Researcher: The target is an O-methyltransferase from the canis group: MRDKTLNKKSQYIHDLFSITDEDVVATHQLITDDISLMQLSLTEGQILQLLIKMNNIKSIIEIGTFVGSSAMCMVKALPENGHIYTIEKDITNAELAKSNFKKHSLSHKVTVINDTAISALNKLTDLSPFDMVFIDASKAEYCNYLDWAELNIKKNGLIVADNTLLFGNVYSSDNITKKVSKTIIDKMLSFNKRLSDKNKYLTTLLPTEEGMTIALKLF

The starting nanobody, numbered sequentially, is: EVQLVESGGGLVQPGGSLRLSCAASGVTSSTYTMGWFRQAPGKGREFVATHTRSESGGRTNYADSVKGRFTISRDNAGNSVYLQMNSLRAEDTAVYYCLFTQPTPDDPWDYDQYWGQGTQVTVSS

Predicted structure:
Amino acid sequence: MRDKTLNKKSQYIHDLFSITDEDVVATHQLITDDISLMQLSLTEGQILQLLIKMNNIKSIIEIGTFVGSSAMCMVKALPENGHIYTIEKDITNAELAKSNFKKHSLSHKVTVINDTAISALNKLTDLSPFDMVFIDASKAEYCNYLDWAELNIKKNGLIVADNTLLFGNVYSSDNITKKVSKTIIDKMLSFNKRLSDKNKYLTTLLPTEEGMTIALKLF
Amino acid sequence: EVQLVESGGGLVQPGGSLRLSCAASGVTSSTYTMGWFRQAPGKGREFVATHTRSESGGRTNYADSVKGRFTISRDNAGNSVYLQMNSLRAEDTAVYYCLFTQPTPDDPWDYDQYWGQGTQVTVSS
């Protein structure tokens, strides 16, 4: 979860480089309580926009819409013919996101799917391949999402996953701000290990507060 | 395991008021969302209002069609949510379903979701 207060370094970066788009800022402000810490920061949204532009991304699968803040960041970087399919299991989040994209006249570029991720991904396979997947949902399922992505993301496409440091649980057992079950930790370790295979991926993990893994799929 | 008991529907004249109630039992998380969806005959289920309970307080969201007329609130001590419906119109006629969602205990990025059986609201002259 993102820190509510920024240290001086993060504040400097935020003030200069964070997204200022009115639709993005308004979407980020839909939630102002402690739950807002679950959504992508505007600085992290800028990272996604750079990846989209640099790789000429046109089609995106997002797993985990929440209220749509990261999808809003990404859609603003897409070309006019670009499209995002974003999957949210929680109907209240999905409806808020749908309503917000409609309010901002973006329903033609963003499809919000209220379904389990695996069910939606199976249906979306008919539209494959996709240019990019952004994974930000159930941490227990990241390896299953990767199985789908290996078959359905194009060669030289992107697999991006948020929260891959798991509040530090992947590298430390001490001074952890949020403890997570051993089962979840083991699954995240497996996910990160799979993406470290240099025959299949060119991967980095950005040391953002919660960790963001970026993998270029080589096959 | 979460069970929902909803009540308060009925027949009312245009411009009238009704108050819907929904009580949740078996709640296992301090963070959860309760709310209301409605379904008019021949139509899909439509979002009405939600209240999200969190450690720092709560958050409400409303469909545009009900803003200013409907108010969602919660019980301070219990796990109940209320929908005060004022200035009712014929288009508000529907079955109103209580919704409950909460993060799963093992994976807070996953959700359990429960629906009530529905209560009829009829707005007619």

Modeller: All structures and binding outcomes here come from computation, not measurement.

Researcher: What comes of changing the binder's threonine 31 to serine, glycine 58 to serine and threonine 101 to aspartate?

Modeller: Of these, only Thr101 has a steady contact, a hydrogen bond to target Asp90. Predicted binding is reduced, and no reliable pose emerges. Aspartate probably repels Asp90, though the other changes may contribute.

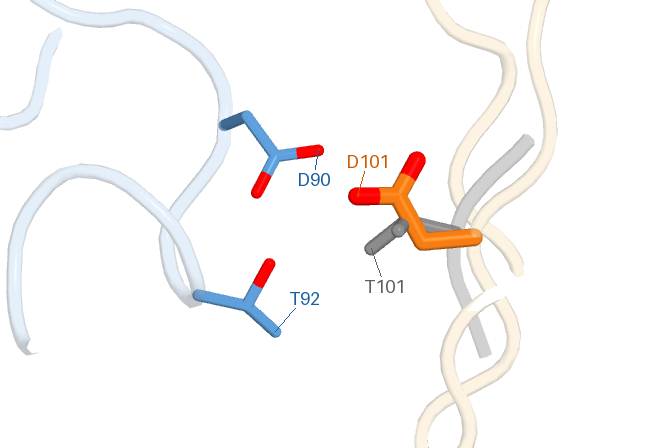
Threonine 101 to aspartate beside target Asp90 and Thr92, with the old side chain gray, the new orange and the target blue. Here and below, any dashes link polar atoms that lie close in one sampled model; some don't hold up in repeat predictions, and the text doesn't count them.

Researcher: And threonine 50 to glutamine alone?

Modeller: Thr50, in CDR2, rests against target Thr92. The mutant is predicted to bind more weakly and cannot be placed confidently. The longer side chain may fit poorly in these particular surroundings.

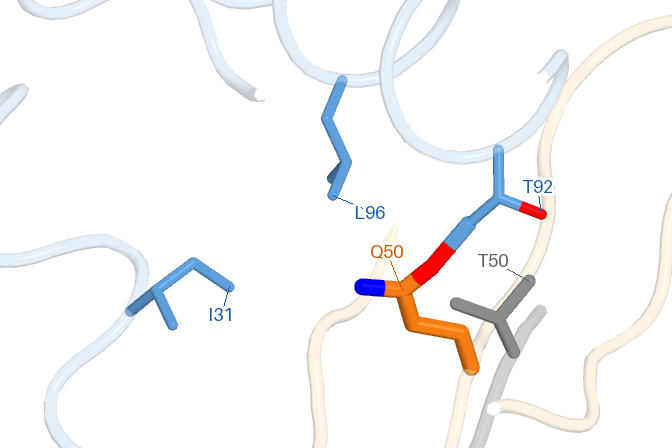
Threonine 50 to glutamine near target Ile31, Thr92 and Leu96.

Researcher: What about aspartate 106 to asparagine, aspartate 110 to glutamate and tyrosine 111 to leucine, all in CDR3?

Modeller: Asp106 grazes target Ile184, Asp110 forms a salt bridge with target Lys89, and Tyr111 lies against target Asp90. The combination is predicted to diminish binding, leaving the pose uncertain. Glutamate keeps the charge, so its extra length or the lost aromatic ring may be responsible.

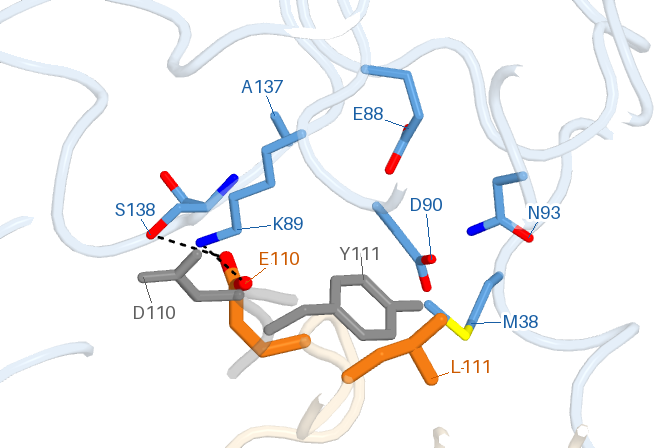
Tyrosine 111 to leucine and aspartate 110 to glutamate near target Lys89 and Asp90.

Researcher: Serine 54 to glycine, aspartate 107 to asparagine and aspartate 110 to valine?

Modeller: Ser54 brushes target Asp33, Asp107 hydrogen-bonds to target Ser138, and Asp110 pairs with target Lys89. Predicted binding is reduced, with no dependable pose. Valine cannot form a salt bridge, a plausible cause.

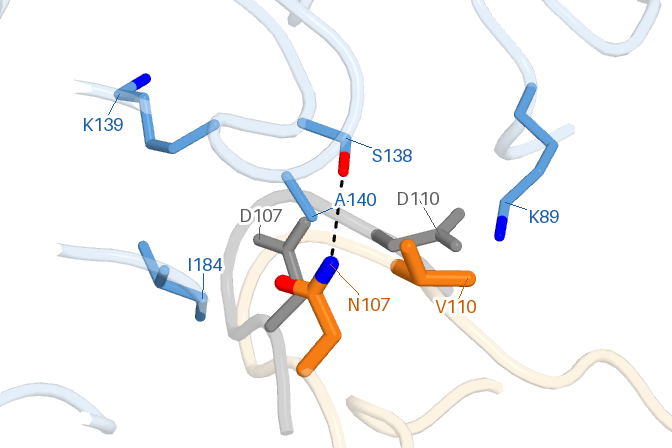
Aspartate 107 to asparagine and aspartate 110 to valine near target Lys89 and Ser138.

Researcher: How about threonine 31 to valine, threonine 33 to valine and leucine 99 to asparagine?

Modeller: Thr31 has no steady partner, Thr33 touches target Thr92, and Leu99 covers target Ile91 and Thr92. This mutant is predicted to bind more weakly, so the starting sequence remains the working design. Its contacts are uncertain, but a polar amide probably replaces leucine's hydrophobic packing poorly.

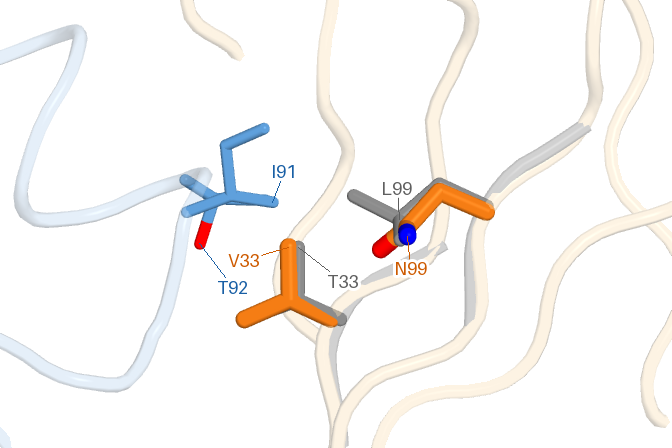
Leucine 99 to asparagine and threonine 33 to valine, overlaid on the earlier pose near target Ile91 and Thr92.

Researcher: Serine 54 to glycine, threonine 101 to serine and glutamine 102 to arginine?

Modeller: Ser54 skims target Asp33, Thr101 hydrogen-bonds to target Asp90, and Gln102 makes no lasting contact. Predicted binding is improved, and this becomes the working design. Ser101 keeps the bond, Gly54 grazes target Asp34, and Arg102 has no steady partner. Elsewhere, binder Glu55 meets target Asp34, Arg59 bonds to the backbone of target Leu30, and Pro108 reaches target Met38. The loops may settle differently, but no single change can be credited.

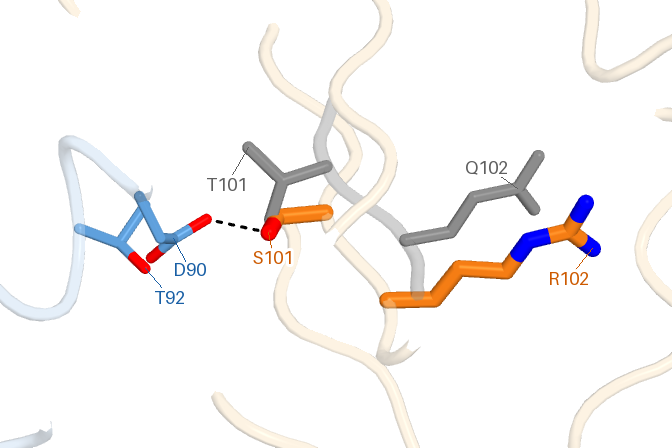
Threonine 101 to serine and glutamine 102 to arginine near target Asp90 and Thr92.

Researcher: What of threonine 50 to asparagine, serine 101 to tyrosine, proline 108 to leucine and glutamine 113 to histidine?

Modeller: Thr50 touches target Thr92, Ser101 bonds to target Asp90, Pro108 meets target Met38 and Lys178, and Gln113 bonds to the target backbone at Lys89 and Ile91. Predicted binding is greatly reduced, without a trustworthy pose. Tyrosine may be too bulky where a small hydroxyl side chain serves, though four simultaneous changes obscure the cause.

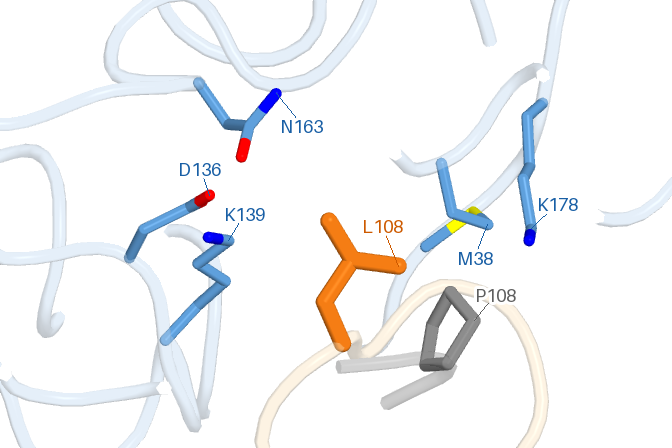
Proline 108 to leucine, overlaid on the earlier pose near target Met38 and Lys178.

Researcher: And proline 108 to isoleucine by itself?

Modeller: Pro108 sits against target Met38 and Lys178. The change is predicted to boost binding and is carried forward. Ile108 contacts target Met1 and Met38, whose flexible, nonpolar side chains probably suit a larger hydrophobic partner.

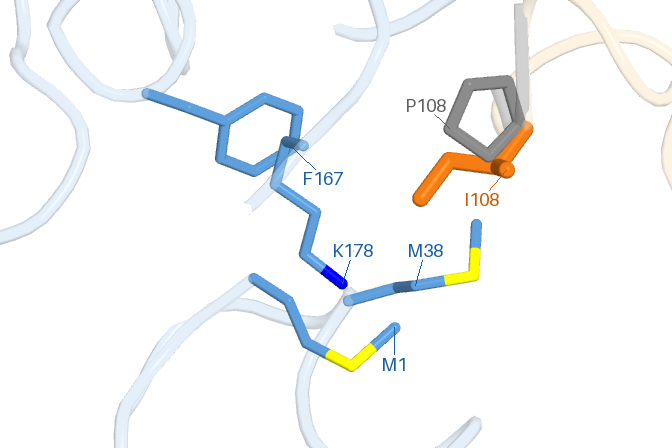
Proline 108 to isoleucine near target Met1, Met38, Phe167 and Lys178.

Researcher: Threonine 50 to glutamine together with arginine 59 to valine?

Modeller: Thr50 touches target Thr92, while Arg59 lies along target Leu30 and Ile31, bonding to the former's backbone. The mutant is predicted to bind more tightly and becomes the working design. Gln50 adds a hydrogen bond to the backbone of target Thr92, Val59 makes only light contacts, and binder Thr52 gains target Ile31. Since glutamine alone is unfavorable in the starting design, context seems to matter: the smaller valine may make room, or the changes already adopted may help.

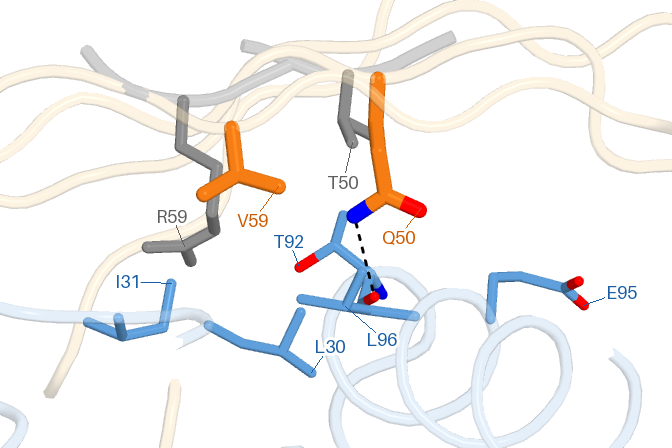
Arginine 59 to valine and threonine 50 to glutamine near target Leu30, Ile31 and Thr92.

Researcher: What does threonine 33 to isoleucine do?

Modeller: Thr33, in CDR1, leans on target Thr92. Predicted binding is reduced. Ile33 keeps that contact and binder Tyr32 gains target Ile31, Ile35 and Phe66, but binder Thr31, Ser56 and Tyr111 lose contacts. The extra bulk may shift the neighboring loops at a net cost.

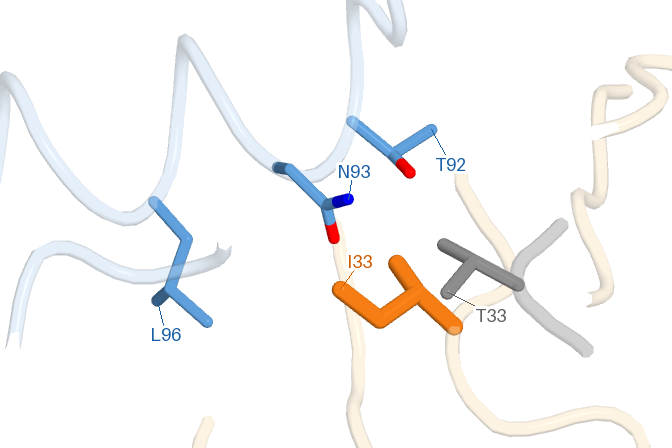
Threonine 33 to isoleucine near target Thr92, Asn93 and Leu96.

Researcher: Leucine 99 to tyrosine, proline 103 to alanine and aspartate 110 to isoleucine?

Modeller: Leu99 touches target Thr92, Pro103 brushes target Ile35, and Asp110 pairs with target Lys89. These changes are predicted to diminish binding sharply, and the pose is unresolved. Losing the salt bridge is a likely contributor, and tyrosine may crowd its site.

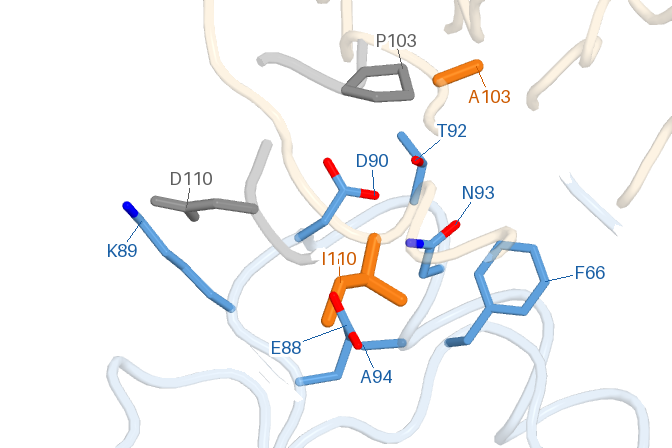
Aspartate 110 to isoleucine and proline 103 to alanine, overlaid on the earlier pose near target Phe66 and Lys89.

Researcher: How about glutamine 50 to threonine, threonine 52 to serine and valine 59 to arginine?

Modeller: Gln50 bonds to the backbone of target Thr92, Thr52 meets target Ile31, and Val59 grazes target Leu30, Ile31 and Leu96. The mutant is predicted to bind far more weakly. Arg59 touches target Ile31, but Thr50 lacks the backbone bond and Ser52 has no steady contact. Glutamine's reach and the methyl group of Thr52 may both matter.

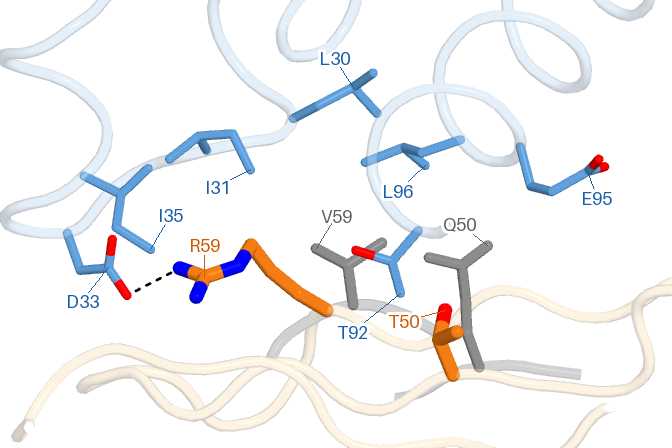
Valine 59 to arginine and glutamine 50 to threonine near target Ile31, Thr92 and Leu96.

Researcher: Serine 56 to leucine, leucine 99 to asparagine and aspartate 106 to valine?

Modeller: Ser56 hydrogen-bonds to target Thr32, Leu99 rests on target Thr92, and Asp106 skims target Ile184. Predicted binding is strongly reduced. Leu56 loses the bond, Val106 stays peripheral, and Asn99 hydrogen-bonds to target Thr92. That new bond may not repay the cost of stripping water from an amide.

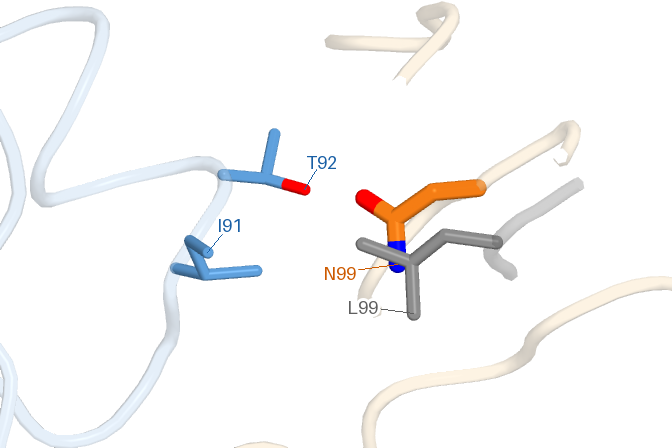
Leucine 99 to asparagine near target Ile91 and Thr92.

Researcher: And leucine 99 to isoleucine, serine 101 to threonine, aspartate 107 to tryptophan and tyrosine 111 to tryptophan?

Modeller: Leu99 touches target Thr92, and Ser101 bonds to target Asp90. Asp107 bonds to target Ser138 and the Lys139 backbone, while Tyr111 contacts target Asp90 and Asn93. Together the changes are predicted to boost binding, and all are kept. Ile99 retains its contact, and Thr101 bonds to target Asp90 and Thr92. Trp107 lies against target Phe167, Lys178 and Val180, and Trp111 spans target Met38, Phe66, Asp90 and Asn93. The broad rings probably bury more nonpolar surface, though their share is not isolated.

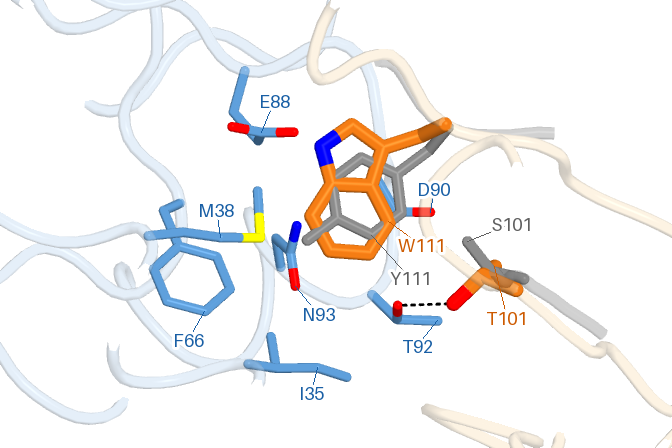
Tyrosine 111 to tryptophan and serine 101 to threonine near target Met38, Phe66, Asp90 and Thr92.

Researcher: Which design is best overall?

Modeller: That working design, predicted to bind far more tightly than the start. It carries Gln50, Gly54, Val59, Ile99, Arg102, Trp107, Ile108 and Trp111: EVQLVESGGGLVQPGGSLRLSCAASGVTSSTYTMGWFRQAPGKGREFVAQHTRGESGGVTNYADSVKGRFTISRDNAGNSVYLQMNSLRAEDTAVYYCIFTRPTPDWIWDWDQYWGQGTQVTVSS

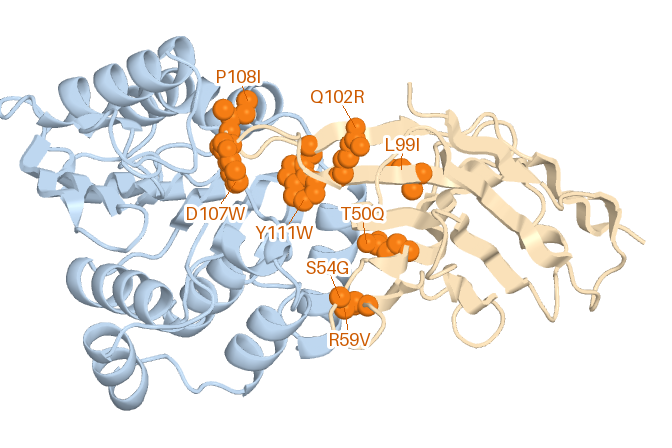
The final complex, with the target pale blue, the binder pale orange and side chains differing from the start as orange spheres.

Researcher: What does this target want from a binder?

Modeller: The predictions favor a close fit around target Lys89 to Asn93. On the binder, that means aspartate at 110 for the salt bridge, serine or threonine at 101, leucine or isoleucine at 99, and threonine at 33. Gln50 is favored alongside Val59 and Thr52, while framework Phe37 and Phe47 meet target Ile91 and Glu95.

They also favor large hydrophobic side chains at binder 107, 108, 109 and 111, covering target Met38, Phe66, Phe167 and their neighbors.

They disfavor isoleucine at binder 33. Replacing Asp110, putting asparagine or tyrosine at 99, or putting aspartate or tyrosine at 101 also looks worth avoiding, although that evidence comes only from combined changes.